Designing a nanobody against a Streptomyces arsenate reductase family protein

The nanobody covers a patch of this Streptomyces arsenate reductase family protein where strands, loops and one side of a helix meet. The surface mixes nonpolar side chains with arginines and acidic residues.

Target sequence: MEIWINPACSKCRSAISLLDAEGAEYTVRRYLEDVPGEDEIRDVLDRLGLEPWDITRTGEAEAKELGIEEWARDAGSRDRWIKALSEHPKLIQRPIITADDGTALVGRTEEAVREAMSRQPAGSAPGASSTAV

Starting nanobody: QVQLQESGGGLVQAGGSLRLSCAAAGRTSYNYVVGWFRQAPGKEREFVGTMDLIFGGTYYADSVKGRFIISRDNAKNTVYLQMNSLKPEDTAVYYCAASERKVKTGGPYDYWGQGTQVTVSS

Computed backbone of the complex, before any changes:
Amino acid sequence: MEIWINPACSKCRSAISLLDAEGAEYTVRRYLEDVPGEDEIRDVLDRLGLEPWDITRTGEAEAKELGIEEWARDAGSRDRWIKALSEHPKLIQRPIITADDGTALVGRTEEAVREAMSRQPAGSAPGASSTAV
Amino acid sequence: QVQLQESGGGLVQAGGSLRLSCAAAGRTSYNYVVGWFRQAPGKEREFVGTMDLIFGGTYYADSVKGRFIISRDNAKNTVYLQMNSLKPEDTAVYYCAASERKVKTGGPYDYWGQGTQVTVSS
Repeated sequence: MEIWINPACSKCRSAISLLDAEGAEYTVRRYLEDVPGEDEIRDVLDRLGLEPWDITRTGEAEAKELGIEEWARDAGSRDRWIKALSEHPKLIQRPIITADDGTALVGRTEEAVREAMSRQPAGSAPGASSTAV
Repeated sequence: QVQLQESGGGLVQAGGSLRLSCAAAGRTSYNYVVGWFRQAPGKEREFVGTMDLIFGGTYYADSVKGRFIISRDNAKNTVYLQMNSLKPEDTAVYYCAASERKVKTGGPYDYWGQGTQVTVSS
């Protein structure tokens, strides 16, 4: 399990507190220091099953300066939004949790964080466990 | 992958101060915890202190509590160990270590520095 965090974000702190309380194994990425490229953002959007405007924090000062809220939200505009998230990583909604099955969630609720913990790798047969080895 | 390099070791008189640095290179954005350890000749490596790089919490061994302070400079990817009121028993090779996971004081840690010698004369 990997979690993209901003340490200043209360939802990130809440997600980590819950993961710790449940004894979950995870790694963190400080994505404002290690900024994701456009291809990495495309990959995480595919894992989320979301569009770039679904994970854009339009209330940020940088979003208002770009006028991004007024941009079209369609296939023709998708790459423009992805480029904006890569150039302005503060616009990325957080935390983003990539579960052990390779899917991802925006972990802003206790329910979403618990769901991320419950997801198992693809090809887990009934009764199979990778931790048994 | 992370590379760690300690610096700032040397000879100091008892009661003096010294600041160690642990410089990190590589995929440092995944580091969660930095720990400081020390090993005197003929003894096992012992825990000195740790810092949570995400939320900034620190924890110290009783033998150094109140005398040693861990701090960081995120812009330089560097963690410091400020050692005050040094005693001859603080003489050791000091190591920094990093983990990409939240770990207990003793570890396990994923990455280790080469160490720096601190010698406290009476």

Every structure and outcome here comes from computational prediction, not from an assay. Each variant is compared with the parent, meaning the best design so far, and all edits are in the binder. Numbering runs sequentially along each chain and follows no antibody scheme. CDR1, CDR2 and CDR3 are the nanobody's binding loops.

1. What happens on changing isoleucine 54 to phenylalanine in CDR2? The variant scores far below the parent. Ile54 nestles against the target's Ile5, Pro7, Val28 and Arg30, whereas with phenylalanine the complex cannot be modelled reliably. This largely nonpolar site probably suits a branched aliphatic side chain better than a bulky, rigid ring.

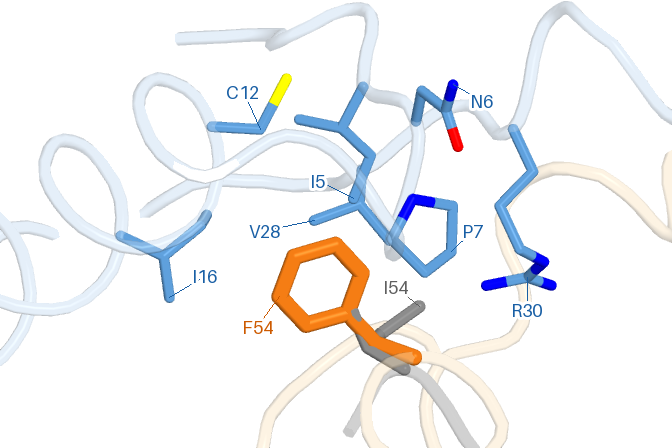
Isoleucine 54 to phenylalanine, with the old side chain gray, the new one orange, and target residues including Ile5, Pro7, Val28 and Arg30 blue. Each close-up shows one of several predicted models, with close polar atoms joined by dashes; some don't hold up in repeat predictions, and the text doesn't count them.

2. How does serine 29 to alanine, in CDR1, fare? It scores above the parent and is carried forward. Serine touches and hydrogen-bonds to the target's Asp34. Alanine gives up that bond but keeps the backbone hydrogen bond with target Arg30 and rests against Arg30, Glu33 and Asp34. The broader packing seems to outweigh both the missing hydroxyl and binder Tyr30's loss of contact with target Glu2.

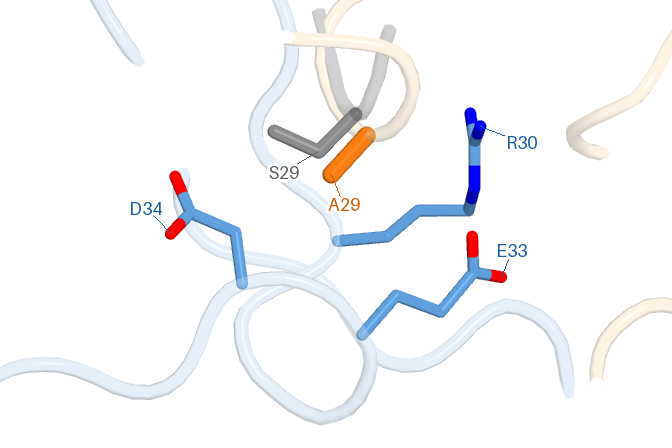
Serine 29 to alanine, beside the target's Arg30, Glu33 and Asp34.

3. What comes of pairing alanine 29 to serine with phenylalanine 55 to tryptophan in CDR2? Together they score far below the parent. Ala29's packing is at stake, as is Phe55's contact with Arg13 and Ile16 on the target's helix. No dependable structure emerges, and the pair does not reveal either edit's share of the loss.

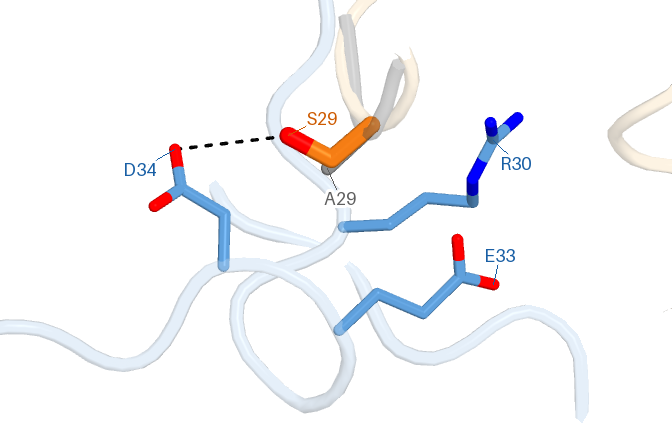
Alanine 29 to serine, with target residues Arg30, Glu33 and Asp34.

4. And if asparagine 31 to leucine, in CDR1, accompanies phenylalanine 55 to tryptophan? This variant scores above the parent, and both edits are kept. Position 31 hydrogen-bonds to target Arg30 through its backbone, so leucine preserves the link. Trp55 retains the contacts with target Arg13 and Ile16 and also reaches Pro7. The larger ring plausibly buries more nonpolar surface, though the gain cannot be assigned to either edit alone.

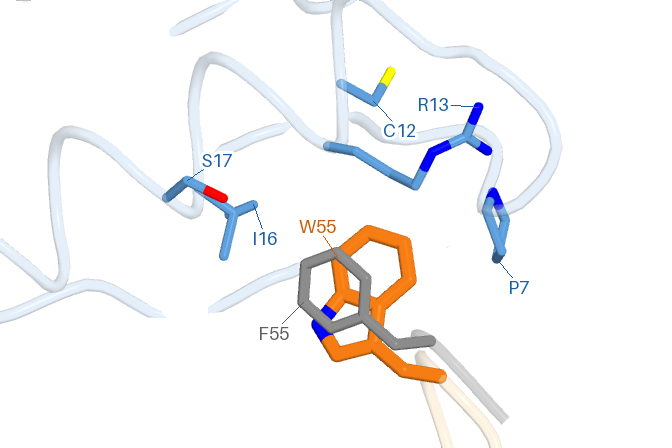
Phenylalanine 55 to tryptophan, near the target's Pro7, Arg13 and Ile16.

5. Where does a variant land with alanine 29 to serine and tyrosine 32 to phenylalanine in CDR1, plus glutamate 100 to serine and glycine 106 to proline in CDR3? It scores far below the parent, and its placement is uncertain. Phenylalanine lacks the hydroxyl that Tyr32 probably uses to hydrogen-bond to target Tyr26, and serine may disturb the packing at position 29. Glu100 only grazes the target and Gly106 has no lasting contact, so suspicion falls mainly on the CDR1 edits.

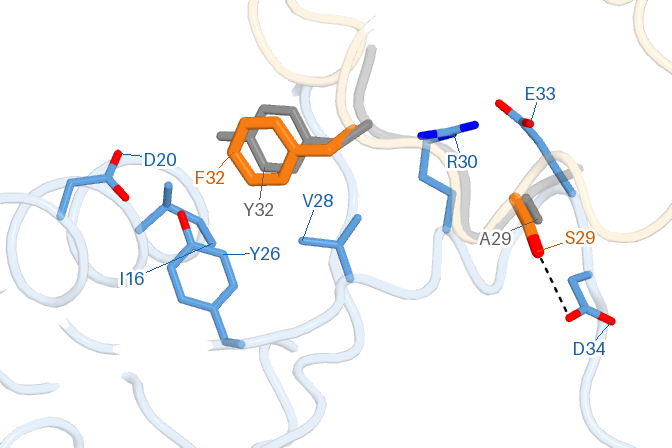
Alanine 29 to serine and tyrosine 32 to phenylalanine, with target Tyr26, Val28, Arg30 and Asp34.

6. What about alanine 29 to serine with lysine 102 to arginine in CDR3? The pair scores far below the parent. Arginine preserves lysine's salt bridge to target Asp20. Ser29 hydrogen-bonds to target Asp34 but no longer lies against Arg30 and Glu33, while binder Tyr30 trades its hydrogen bond to target Arg29 for contacts with Glu2 and Val28. This CDR1 rearrangement may contribute, but the contacts do not explain so large a drop.

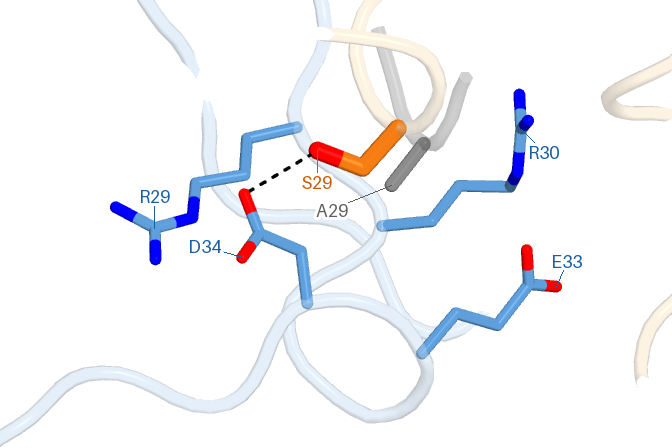
Alanine 29 to serine, among target residues Arg29, Arg30, Glu33 and Asp34.

7. How does arginine 101 to serine, in CDR3, compare? Serine scores below the parent. Here Arg101 only brushes the target's Glu25, Tyr26 and Thr27. Serine makes no consistent contact, and binder Tyr30 loses its hydrogen bond to target Arg29. Since Arg101 forms a salt bridge with Glu25 in the starting design, a long, positive side chain may help even when loosely engaged.

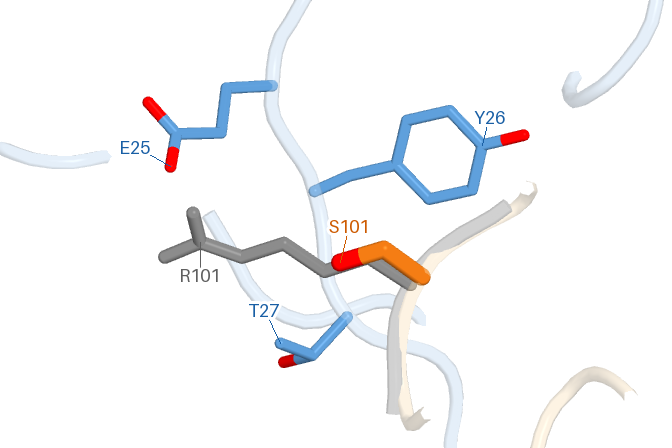
Arginine 101 to serine, with the target's Glu25, Tyr26 and Thr27.

8. What does alanine 29 to serine do by itself? It scores below the parent. Serine recovers the hydrogen bond to target Asp34 but gives up packing against Arg30 and Glu33. Elsewhere, binder Tyr30 switches its hydrogen bond from target Arg29 to Glu2, Tyr32 loses its bond to target Tyr26, and Ile54 loses contact with target Ile5. One added hydroxyl appears to shift how the wider interface sits.

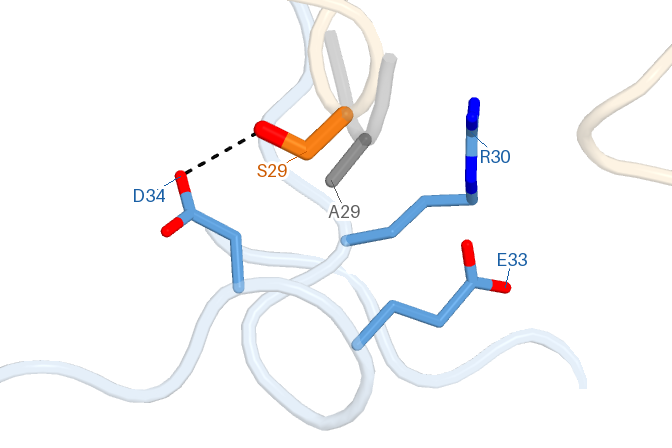
Alanine 29 to serine, next to target Arg30, Glu33 and Asp34.

9. What follows from combining alanine 29 to valine, tyrosine 30 to phenylalanine, leucine 31 to asparagine and isoleucine 54 to asparagine? The combination scores far below the parent and yields no trustworthy complex. Asn54 puts a polar amide where isoleucine meets the target's Ile5 and Val28, Phe30 may forfeit the hydrogen bond to target Arg29, and Val29 adds bulk beside a backbone link. Any of these could be responsible.

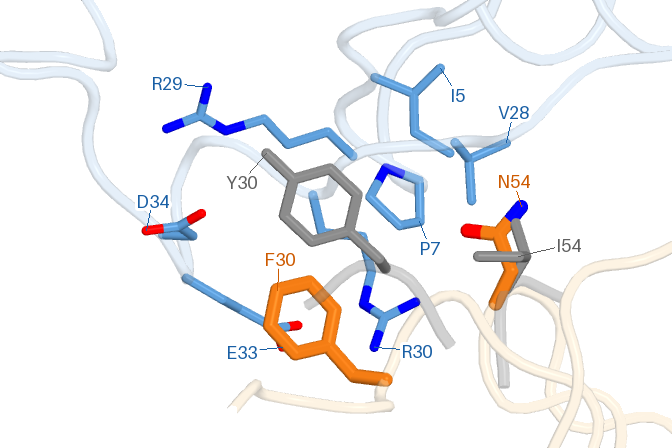
Isoleucine 54 to asparagine and tyrosine 30 to phenylalanine, laid onto the parent's pose near target Ile5, Val28, Arg29 and Arg30.

10. How does the design respond to alanine 29 to tryptophan? The variant scores far below the parent. Alanine's methyl group fits against the target's Arg30, Glu33 and Asp34 while its backbone bonds to Arg30. Tryptophan gives no convincing arrangement, probably because its large ring prevents the two backbones from approaching so closely.

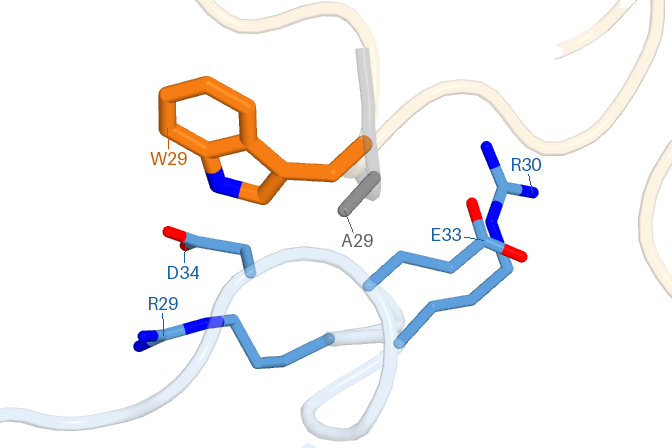
Alanine 29 to tryptophan, with target Arg29, Arg30, Glu33 and Asp34.

11. What is the effect of tyrosine 32 to valine? This edit scores far below the parent. Tyr32 lies against the target's Tyr26 and Val28 and hydrogen-bonds to Tyr26, whereas the valine variant cannot be positioned with confidence. Valine is nonpolar but short and has no hydroxyl, so it probably cannot reproduce those interactions.

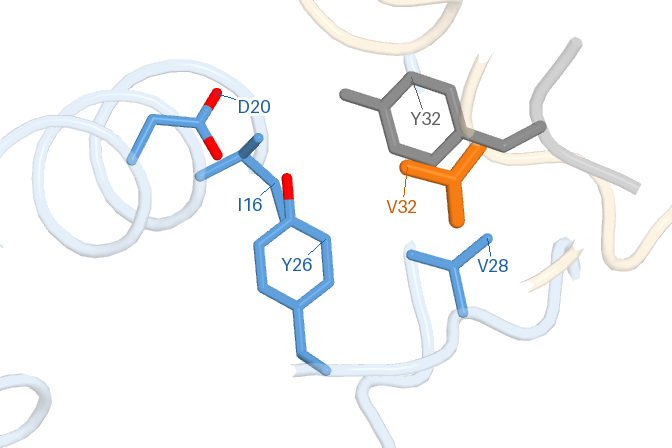
Tyrosine 32 to valine, near the target's Ile16, Asp20, Tyr26 and Val28.

12. How do threonine 28 to glutamine, in CDR1, and isoleucine 54 to threonine perform together? They score far below the parent, leaving the binding geometry unresolved. Thr28 bonds to target Arg30 through its backbone, which glutamine could in principle also do. Placing a smaller, more polar residue against target Ile5 and Val28 seems the likelier problem, although neither edit is tested alone.

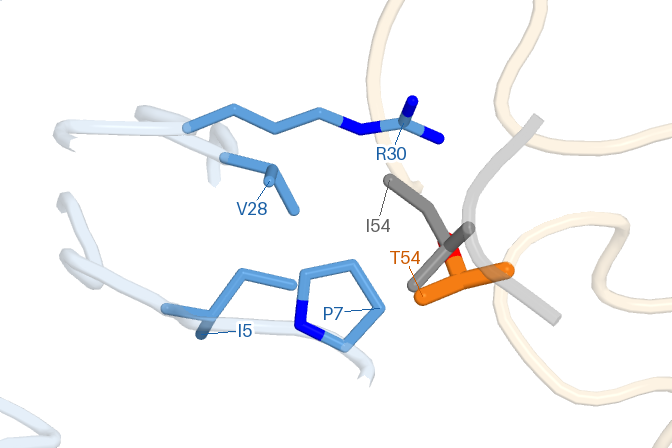
Isoleucine 54 to threonine, with target Ile5, Pro7, Val28 and Arg30.

13. What results from alanine 29 to leucine with tyrosine 30 to valine? The variant scores far below the parent, with no reliable structure to inspect. Leucine may crowd the spot that alanine occupies beside target Arg30, and valine is unlikely to match Tyr30's packing and hydrogen bond with target Arg29. The two effects cannot be separated.

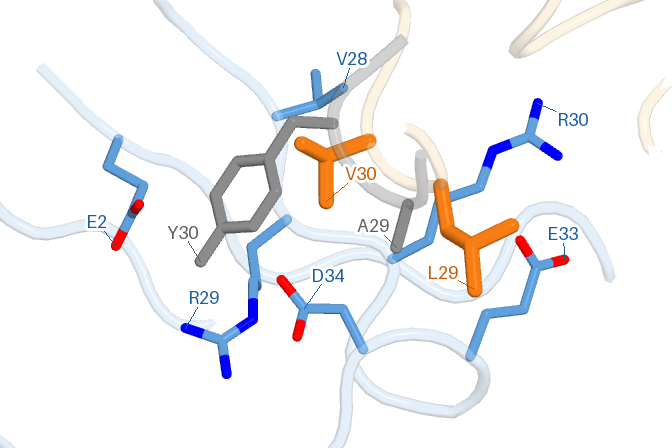
Alanine 29 to leucine and tyrosine 30 to valine, beside target Arg29, Arg30, Glu33 and Asp34.

14. Where do valine 34 to isoleucine in CDR1, with glutamate 100 to leucine and lysine 104 to threonine in CDR3, leave the design? It scores above the parent and takes its place. Binder positions 34 and 104 have no persistent target contact before or after. Glu100 skims the target's Tyr26, Thr27 and Val28, and leucine skims only the latter two. The contacts do not account for the gain, which might reflect loop shape or the removal of an acid near an acid-rich surface.

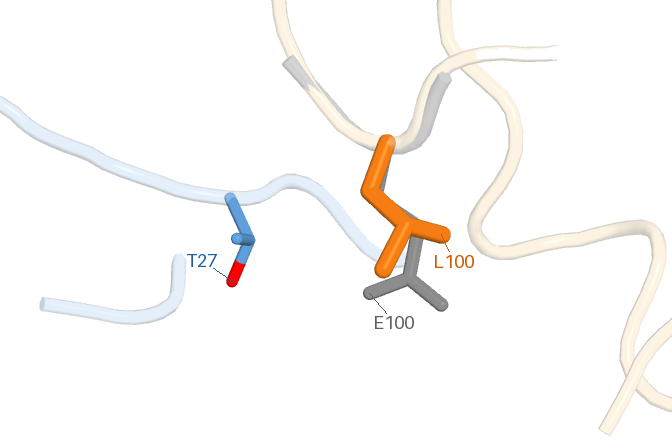
Glutamate 100 to leucine, with the target's Thr27.

15. What happens with valine 33 to asparagine in CDR1, plus serine 99 to alanine, threonine 105 to glycine and glycine 106 to proline in CDR3? The set scores above the parent, and all four edits are carried forward. None of these positions steadily touches the target in either design. However, the binder's Arg72 no longer sits close to the target's Arg30. Easing that repulsion between positive charges may help, as may an altered CDR3 shape, but no single edit can take the credit.

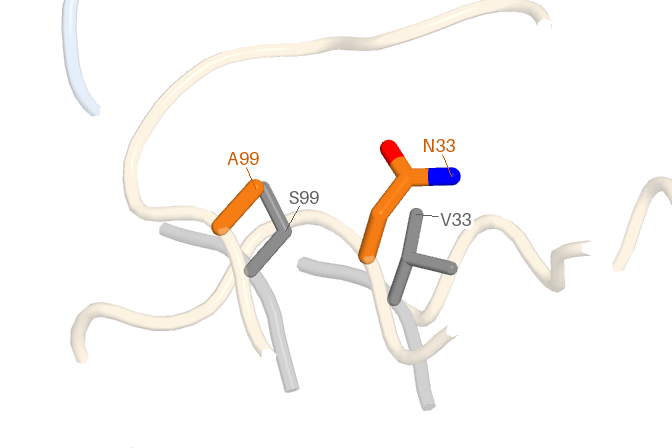
Valine 33 to asparagine and serine 99 to alanine, with no target residue close enough to be drawn.

16. How does a variant with alanine 29 to lysine, isoleucine 54 to phenylalanine and leucine 100 to arginine fare? It scores far below the parent, and no clear binding mode is predicted. Phe54 has already been unfavorable alone, and lysine is probably too long for alanine's place against target Arg30, Glu33 and Asp34, despite the nearby acids. Leu100 makes only glancing contact, and arginine's effect there is unknown.

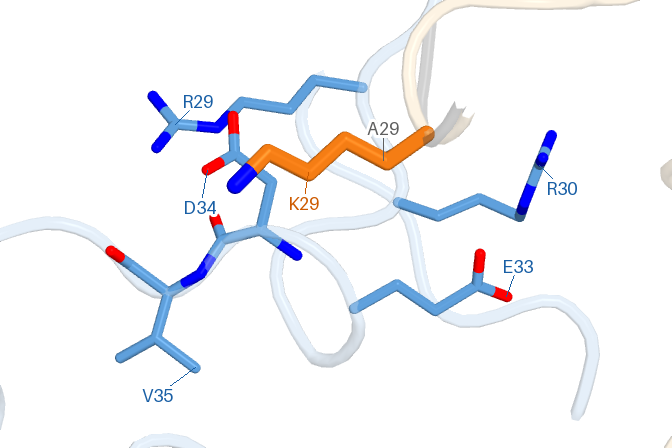
Alanine 29 to lysine, laid onto the parent's pose beside target Arg30, Glu33 and Asp34.

17. What about tyrosine 30 to isoleucine, leucine 53 to phenylalanine in CDR2, and arginine 101 to serine? These edits score far below the parent and give no dependable complex. In this parent, Tyr30 hydrogen-bonds to the target's Arg29 and Asp34, Arg101 forms a salt bridge with target Glu25, and Leu53 hardly reaches target Arg30. Losing the polar links is a plausible cause, consistent with the earlier cost of Ser101 alone.

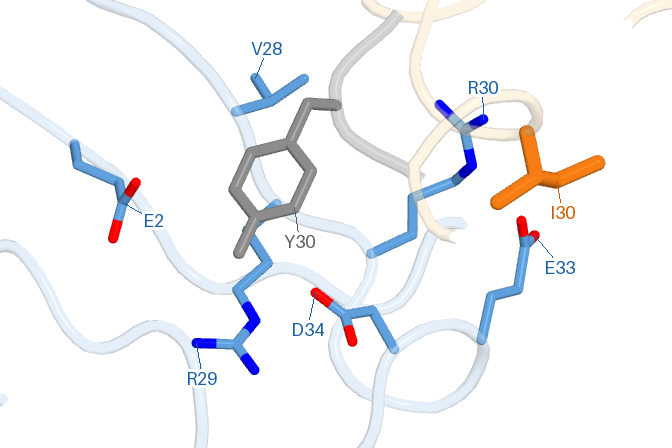
Tyrosine 30 to isoleucine, laid onto the parent's pose near target Glu2, Arg29 and Asp34.

18. What comes of tyrosine 30 to isoleucine, tyrosine 32 to lysine and leucine 100 to histidine? The variant scores far below the parent, and its position on the target is uncertain. It removes both rings that lie along the target's Tyr26, Val28 and Arg29, together with their hydroxyls. That probably matters more than the edit at the peripheral position 100, though the combination cannot prove it.

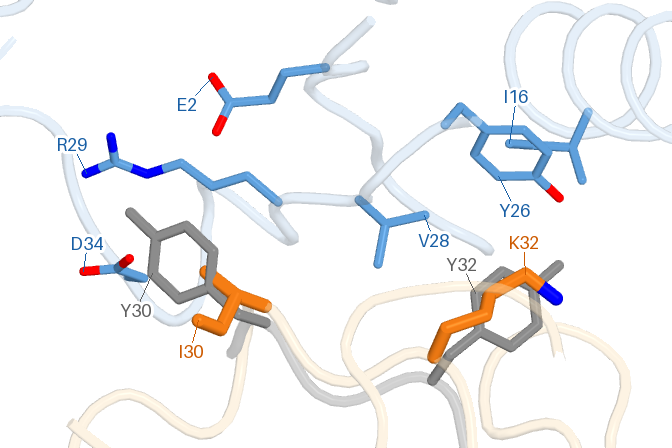
Tyrosine 32 to lysine and tyrosine 30 to isoleucine, with target Tyr26, Val28, Arg29 and Asp34.

The best design overall is variant 15, which scores far above the starting nanobody and has a confidently predicted interface. Its new residues are Ala29, Leu31, Asn33, Ile34, Trp55, Ala99, Leu100, Thr104, Gly105 and Pro106.

Final nanobody: QVQLQESGGGLVQAGGSLRLSCAAAGRTAYLYNIGWFRQAPGKEREFVGTMDLIWGGTYYADSVKGRFIISRDNAKNTVYLQMNSLKPEDTAVYYCAAALRKVTGPGPYDYWGQGTQVTVSS

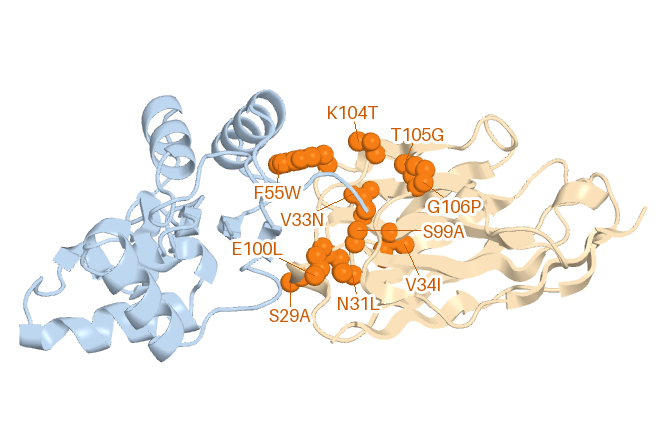
The whole final complex, with the target pale blue, the binder pale orange and side chains that differ from the start as orange spheres.

Against this target, the predictions favor a CDR1 that approaches closely, with the backbone of binder positions 28, 29 and 31 hydrogen-bonded to target Arg30. Position 29 does best with small, nonpolar alanine. Tyrosines supply packing and hydrogen bonds, position 32 with target Tyr26 and position 30 with target Arg29, although Tyr30 is only ever replaced alongside other edits.

In CDR2, the predictions favor aliphatic Ile54 against target Ile5 and Val28, and an aromatic residue at 55 against the helix, with tryptophan gaining in the company of Ala29 and Leu31. In CDR3, positive Arg101 and Lys102 complement target Glu25 and Asp20. Loop positions with little direct contact leave room for further predicted gains.

The edits to avoid, on this computed evidence, are serine or a bulky residue at 29, valine at 32, phenylalanine at 54 and serine at 101. Polar residues at 54 and replacements for Tyr30 also look unfavorable, though only combined edits support that caution.